The surface covered by this binder lay mainly along two stretches of a cupin from Hyphomicrobiales: an exposed strand edge near the N-terminus, and the strands and loops leading to the C-terminus. The binder, a 74-residue miniprotein, laid a four-stranded sheet across both.

Target sequence: MQVAATNGATDLCIFEQWVDPATGAPTHSHTVEEVLTVVAGEAEMWIENNRAVLTAGQSIIIPAHRKHGFRNLGTALLHVHAVLASPIFEASFDGAAEPVRRWVS

Starting binder sequence: EFPFREGYIRSIPYKNYKLILFINEDSPDKVSVLIFIYKNGEKVYFDYVKEISKKEARKVLRKAIKLFKKIIKQ

Predicted starting complex, target first:
């Protein structure tokens, strides 16, 4: 975690993920807007029925409440950077009874 | 093994099954683990273990792999 409520944020959180080949984040949603950026590697990212391939330096805006996910299309480690318009991370995964929360203070 | 990074997503595939693990370092001494198990593309197991020590996280991860092996046997 680079930025969140636990270290003084009031409006945003910023974090990174490293993703093995052929896997990724299953479909989920946030209650706030997210920006996902590929730092290194190649990802397929989807927002509901729309799919895009992103490579290093490319970003996608995920509107609040929209179901989305991504997977590593490459053979190397995928490195992604994320910004959420909330000081805590909250995600609702399909079929999960409760949301996943991080950095609640 | 299982590296503890800010956020790490890995999987263990086996035939029509897949185990997906999120290994999230919430703080220097706290880890959270998400566990997804799929059969034929459908989720058959989910667990979320919040803010545990790295030592406890390793135990959770070992248990997740053992559960995965149990689910894939006939």
């Amino acid at each position: 975690m680079q930025v969140a409520a636990t270290n003084g944020a009031t409006d945003l959180c910023i974090f990174e993920q490293w993703v093995d080949p052929a896997t990724g984040a299953p479909t989920h949603s946030h209650t706030v807007e997210e920006v996902l950026t590929v730092v290194a590697g190649e990802a397929e990212m989807w927002i509901e029925n729309n799919r895009a391939v992103l490579t290093a330096g490319q970003s996608i805006i995920i509107p609040a409440h929209r179901k989305h996910g991504f997977r590593n299309l490459g053979t190397a480690l995928l490195h992604v950077h994320a910004v959420l318009a909330s000081p805590i991370f909250e995600a609702s995964f399909d079929g999960a009874a409760e949301p996943v929360r991080r950095w609640v203070s | 093994e299982f590296p503890f990074r800010e956020g790490y997503i890995r999987s263990i595939p086996y035939k029509n099954y897949k185990l997906i693990l999120f290994i999230n370092e919430d703080s220097p001494d706290k880890v959270s683990v998400l566990i997804f198990i799929y059969k034929n593309g459908e989720k058959v197991y989910f667990d979320y273990v919040k803010e545990i020590s790295k030592k406890e996280a390793r135990k959770v991860l070992r248990k997740a792999i053992k559960l995965f092996k149990k689910i894939i046997k006939q």

At the outset, binder Gly7 and Ile9 in the first strand paired with the backbone of target Trp18 and Asp20. The middle strands covered target Pro26, Phe93 and Arg102, and the fourth ran alongside target Asp94 to Arg101. Every statement about binding here rests on an assessment of predicted structures, and nothing was measured. Each step mutated the parent sequence, meaning the best binder up to that point.

What happened to predicted binding with the first mutation, Tyr48Arg, was that it fell sharply. This fourth-strand tyrosine had rested on target Val100 and hydrogen-bonded to the backbone of target Arg101. The mutant could not be placed reliably, but a flexible cation was probably a poor substitute for a ring beside a valine and another arginine.

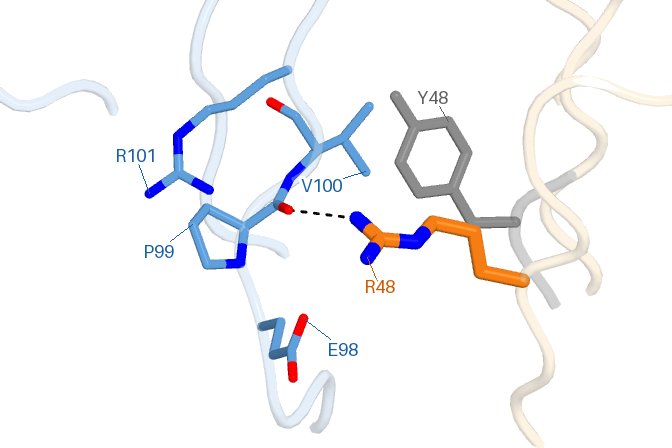
Tyr48Arg, with the old side chain in gray, the new one in orange, and target Glu98, Pro99, Val100 and Arg101 in blue. Here and below, any dashes link polar atoms that lie close in one sampled model; a bond that most other predictions lack is treated as absent in the text.

With Gly7Lys, the modelled complex seemed far more loosely bound. The glycine had paired with the backbone of target Trp18, and no dependable arrangement emerged for lysine. A long, charged side chain may have been hard to accommodate where the strands met.

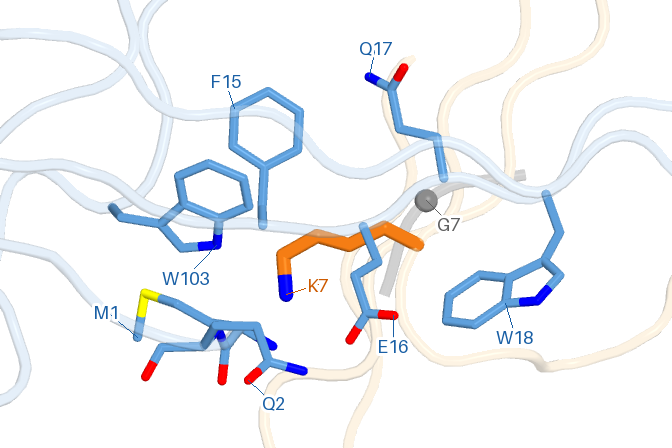
Gly7Lys among target residues including Phe15, Glu16, Gln17, Trp18 and Trp103.

The binder was next changed by Ile9Tyr, and a large predicted impairment followed. Besides pairing with the target strand, the isoleucine had nestled against target Val19, Gly24, Ala25 and Phe70. Tyrosine left the docking uncertain, and I suspect its longer, polar-tipped ring did not fit that small nonpolar site.

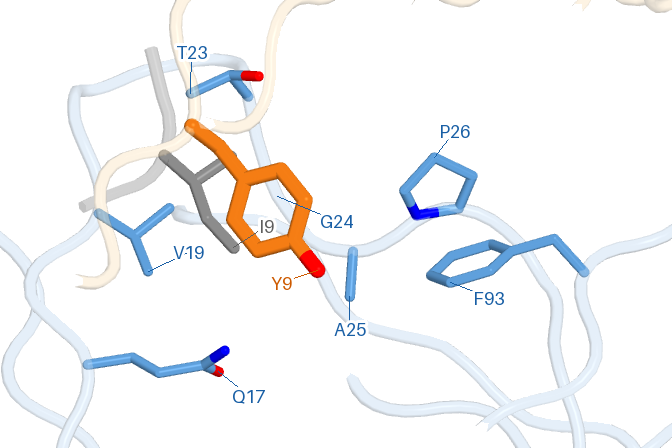
Ile9Tyr with target Val19, Gly24, Ala25 and their neighbours.

Predicted binding went up with Lys43Leu. The lysine, on the fourth strand, had hydrogen-bonded to the backbone of target Asp94 and touched target Gly95. Leucine gave up the bond and lay across target Gly95 and Ala96, a patch that apparently suited a nonpolar cover. This became the parent sequence.

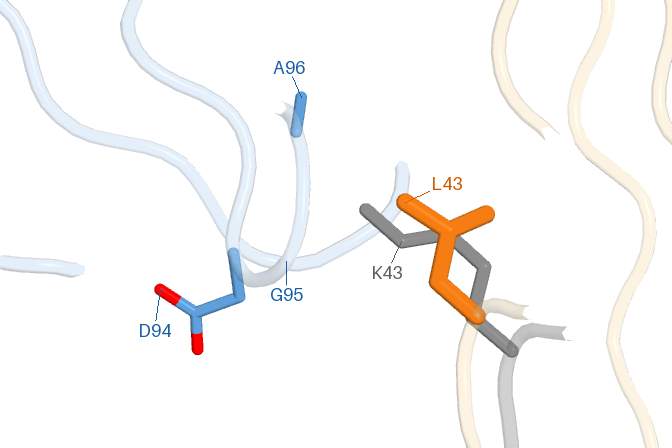
Lys43Leu beside target Asp94, Gly95 and Ala96.

With Leu34Ile, Lys50Asp and Glu51Arg together, the modelled complex seemed more tightly bound. Binder residue 34 stayed on target Val100, and residue 50 still only grazed target Arg101. The new arginine hydrogen-bonded to the backbone of target Val104, whereas the glutamate had had no lasting partner, and binder Asp26 gained a bond to target Trp103. A better hold on the target's tail was a plausible cause, though no mutation was tested alone. All three were carried forward.

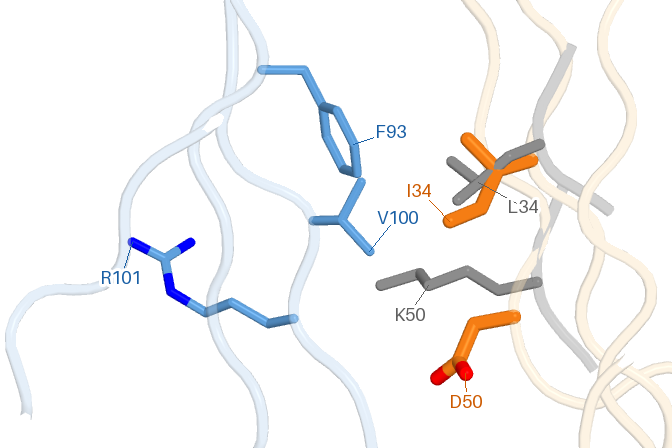
Leu34Ile and Lys50Asp with target Phe93, Val100 and Arg101.

The next step introduced Leu43Val, and predicted binding was badly impaired. Valine still met target Gly95 but no longer covered target Ala96. Nonpolar character alone was evidently insufficient, and leucine's extra reach seemed to matter.

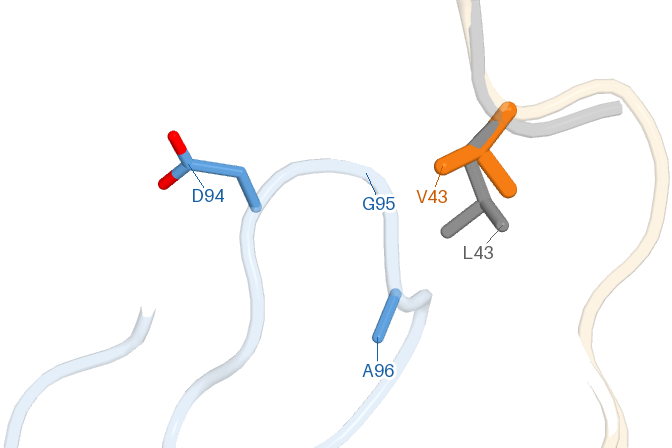
Leu43Val beside target Asp94, Gly95 and Ala96.

Computed binding went down with Gly7Val, Phe22Ile and Asn24Tyr. The valine kept the strand pairing, extended it to target Glu16, and touched target Phe15, Gln17 and Trp103, so this position could house a side chain. The tyrosine kept target Arg102 and added Trp103, while the isoleucine kept target Phe93 but lost Ala25 and Pro26. Binder Asp26 also lost its bond to target Trp103. The losses may have outweighed the gains, but the blame could not be assigned to one mutation.

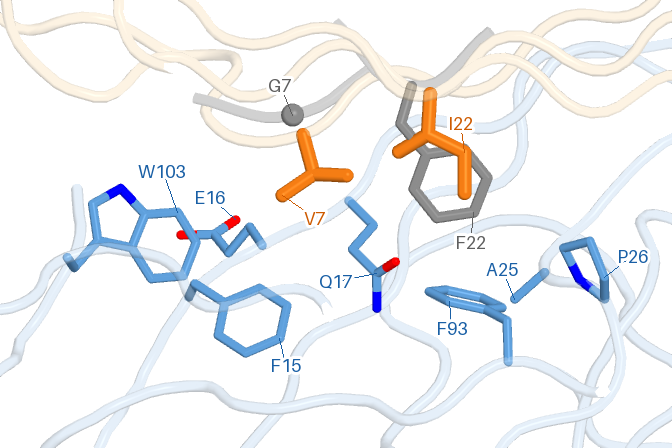
Gly7Val and Phe22Ile with target residues including Phe15, Gln17, Ala25, Pro26 and Phe93.

With Phe22Leu alone, the predicted complex seemed more loosely bound. The second-strand phenylalanine had spanned target Ala25, Pro26 and Phe93, whereas leucine scarcely reached the last of these. It appeared to surrender the ring's packing while offering little in exchange.

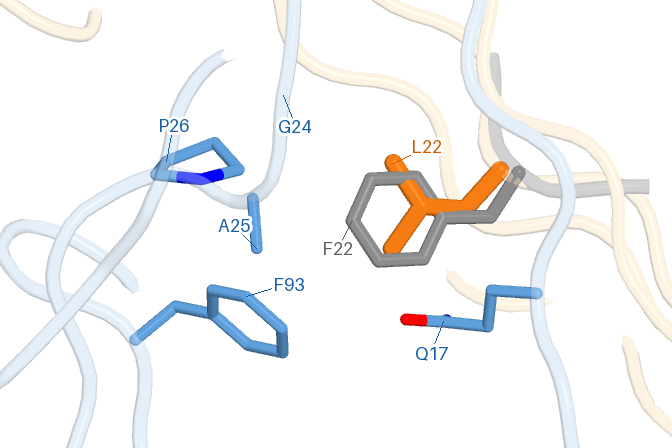
Phe22Leu with target Gln17, Gly24, Ala25, Pro26 and Phe93.

The same position was then changed by Phe22Asn, and what followed was a predicted enhancement. Asparagine also abandoned the ring's contacts, but it hydrogen-bonded to target Arg102 through both backbone and side chain. Elsewhere, binder Lys18 and Asp26 gained bonds to the backbone of target Ala22 and Met1, respectively. These polar interactions presumably repaid the lost packing as leucine could not, and the mutation joined the parent sequence.

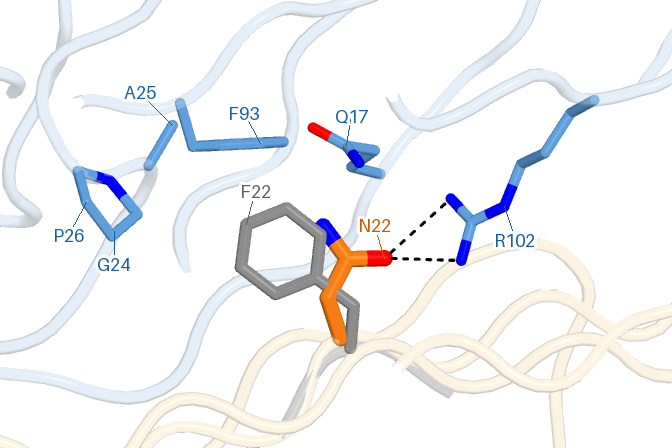
Phe22Asn with target residues including Ala25, Pro26, Phe93 and Arg102.

When Leu43Val was tried in this new background, predicted binding went down. Once more the shorter side chain held target Gly95 and let go of target Ala96. The penalty was milder than before, but supported the same argument about reach.

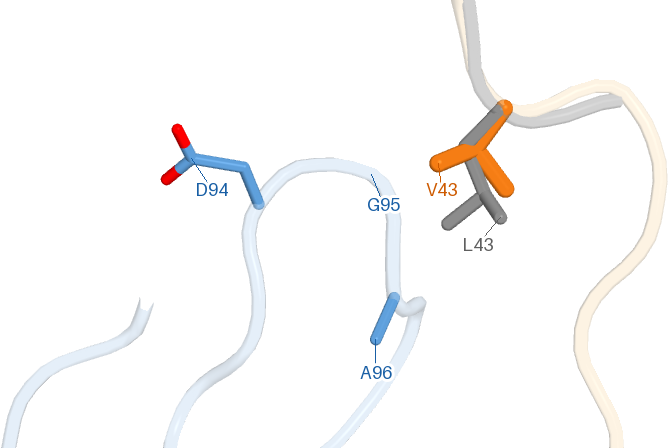
Leu43Val against the target loop of Asp94, Gly95 and Ala96.

With Arg10Gln, Asn24Glu and Tyr48Phe, the modelled complex seemed much more loosely bound. The glutamine only brushed target Asp20, on which the arginine had rested, and the glutamate stayed against target Arg102. Phenylalanine preserved the packing on target Val100, Arg101 and Arg102 but, lacking a hydroxyl, lost the bond to the Arg101 backbone. That bond was a reasonable suspect, although the other mutations may have contributed.

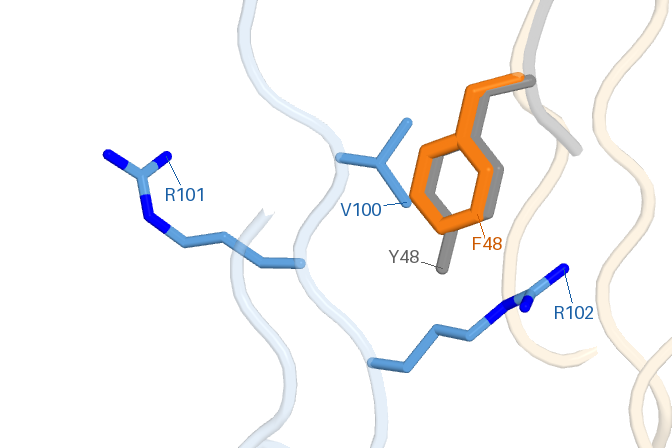
Tyr48Phe with target Val100, Arg101 and Arg102.

Changing the binder by Tyr48Leu brought a severe predicted impairment. Leucine retained target Val100 but lost the backbone hydrogen bond and the contacts with target Arg101 and Arg102. An aliphatic group seemed able to do only part of the tyrosine's job.

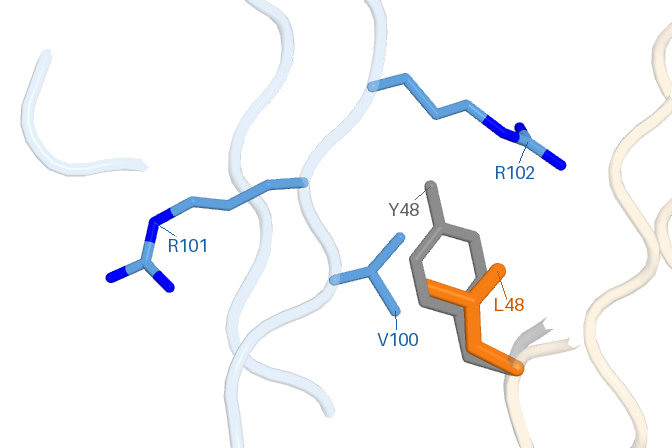
Tyr48Leu with target Val100, Arg101 and Arg102.

Predicted binding dropped steeply with Tyr48Ser. Serine made only glancing contact with target Val100, and the backbone of binder Asn22 lost its bond to target Arg102. A hydroxyl was apparently of little use without a ring to carry it out to the target.

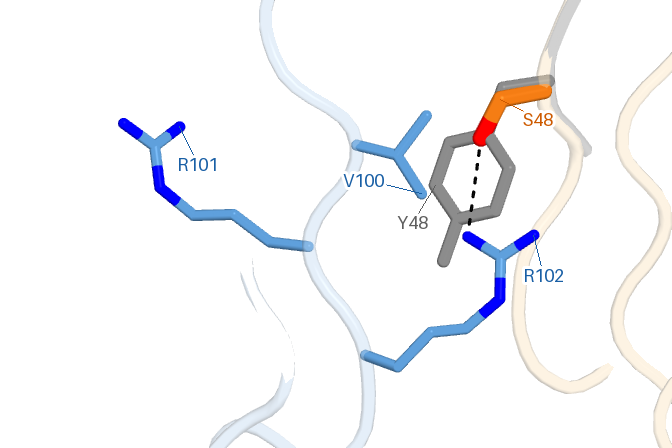
Tyr48Ser with target Val100, Arg101 and Arg102.

With Glu6Gly, the modelled complex seemed about as tightly bound as before. This loop glutamate had bonded to the backbone of target Met1, but sat near the like charge of target Glu16. Glycine hardly engaged either, while binder Gly7 gained backbone pairing with target Glu16. That gain and the relief of repulsion may have balanced the lost contacts, and the parent sequence was retained.

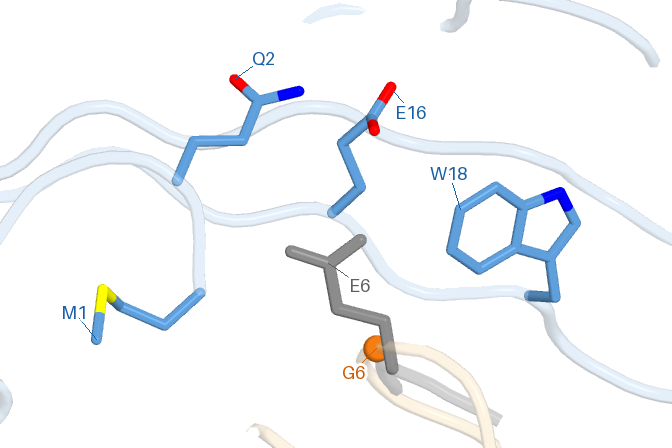
Glu6Gly with target Met1, Gln2, Glu16 and Trp18.

The binder was then changed by Val33Tyr, and predicted binding suffered. Either side chain at this third-strand position only skimmed target Arg102, so direct contacts did not explain the result. The effect may have been indirect, since binder Ser32 lost its bond to target Arg102 and binder Asp26 came away from target Met1.

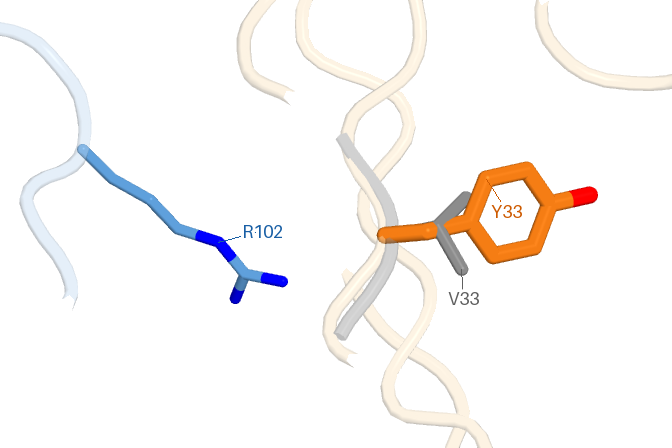
Val33Tyr near target Arg102.

What happened to computed binding with Arg5Met was that it essentially stayed put. Methionine leaned on target Trp18 as the loop arginine had, suggesting that this contact did not depend on charge. The mutation was not kept.

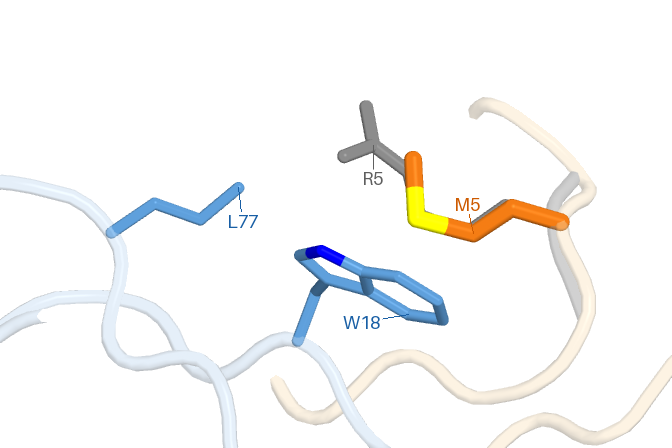
Arg5Met with target Trp18 and Leu77.

With Asn22Thr, Ile34Leu and Tyr48Phe, the predicted complex seemed far more loosely bound. Threonine lost the asparagine's bonds to target Arg102 and found no stable partner, while phenylalanine again lacked the bond to target Arg101. Leucine stayed on target Val100 and traded target Arg102 for Phe93. The missing hydrogen bonds were a likely cause, but their separate costs could not be distinguished.

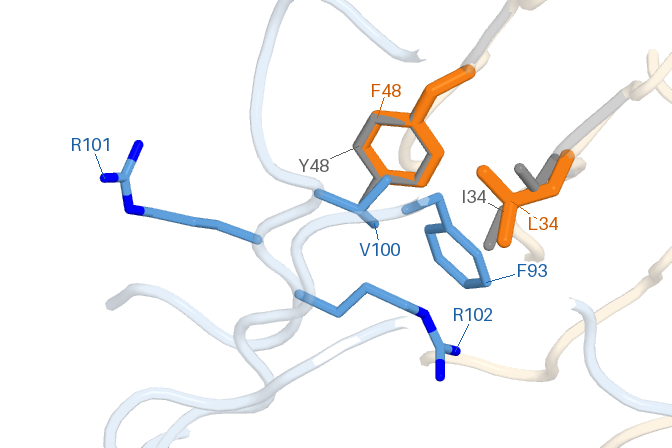
Tyr48Phe and Ile34Leu with target Phe93, Val100, Arg101 and Arg102.

The binder was changed by Asp26Pro, Phe36Trp and Leu43Gln, and a large predicted impairment followed. Proline touched target Trp103 but lost the aspartate's hydrogen bonds to that residue and to target Met1. Tryptophan covered target Pro26 and Phe93 as phenylalanine had. Glutamine exchanged the leucine's packing for a bond to the backbone of target Gly95, recalling the original lysine. Any of the three could have contributed.

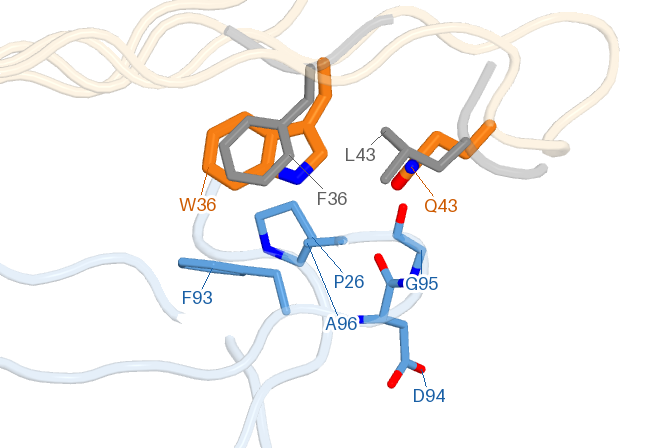
Leu43Gln and Phe36Trp with target Pro26, Phe93, Asp94, Gly95 and Ala96.

The best design therefore carried Phe22Asn, Leu34Ile, Lys43Leu, Lys50Asp and Glu51Arg. It was predicted to bind far better than the starting binder, with a confidently modelled interface.

Final binder sequence: EFPFREGYIRSIPYKNYKLILNINEDSPDKVSVIIFIYKNGELVYFDYVDRISKKEARKVLRKAIKLFKKIIKQ

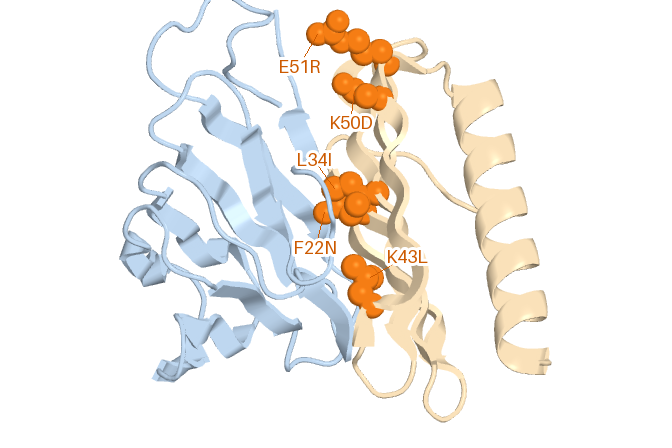
The whole final complex, with the target in pale blue, the binder in pale orange, and side chains that differ from the start as orange spheres.

Overall, the predictions favored a binder that paired with the target strand at Trp18 and Asp20 while also holding the target's C-terminal stretch. On the binder's first strand they favored Gly7 and Ile9, with lysine at 7 and tyrosine at 9 to be avoided, whereas loop positions 5 and 6 tolerated the substitutions tried. In the middle of the sheet they preferred Asn22, bonding to target Arg102, over phenylalanine or leucine, and valine over tyrosine at 33. Binder Asp26 supplied further hydrogen bonds and binder Phe36 an aromatic cover for target Pro26 and Phe93, though neither was varied alone.

On the fourth strand, the predictions favored a nonpolar side chain at 43 long enough to reach target Ala96, leucine rather than valine or lysine. Binder Arg51, bonding to the backbone of target Val104, was favored as a set with Ile34 and Asp50. The most consistent predicted preference was for binder Tyr48, with its ring along target Val100 to Arg102 and its hydroxyl at the target backbone: every design that replaced it fared far worse.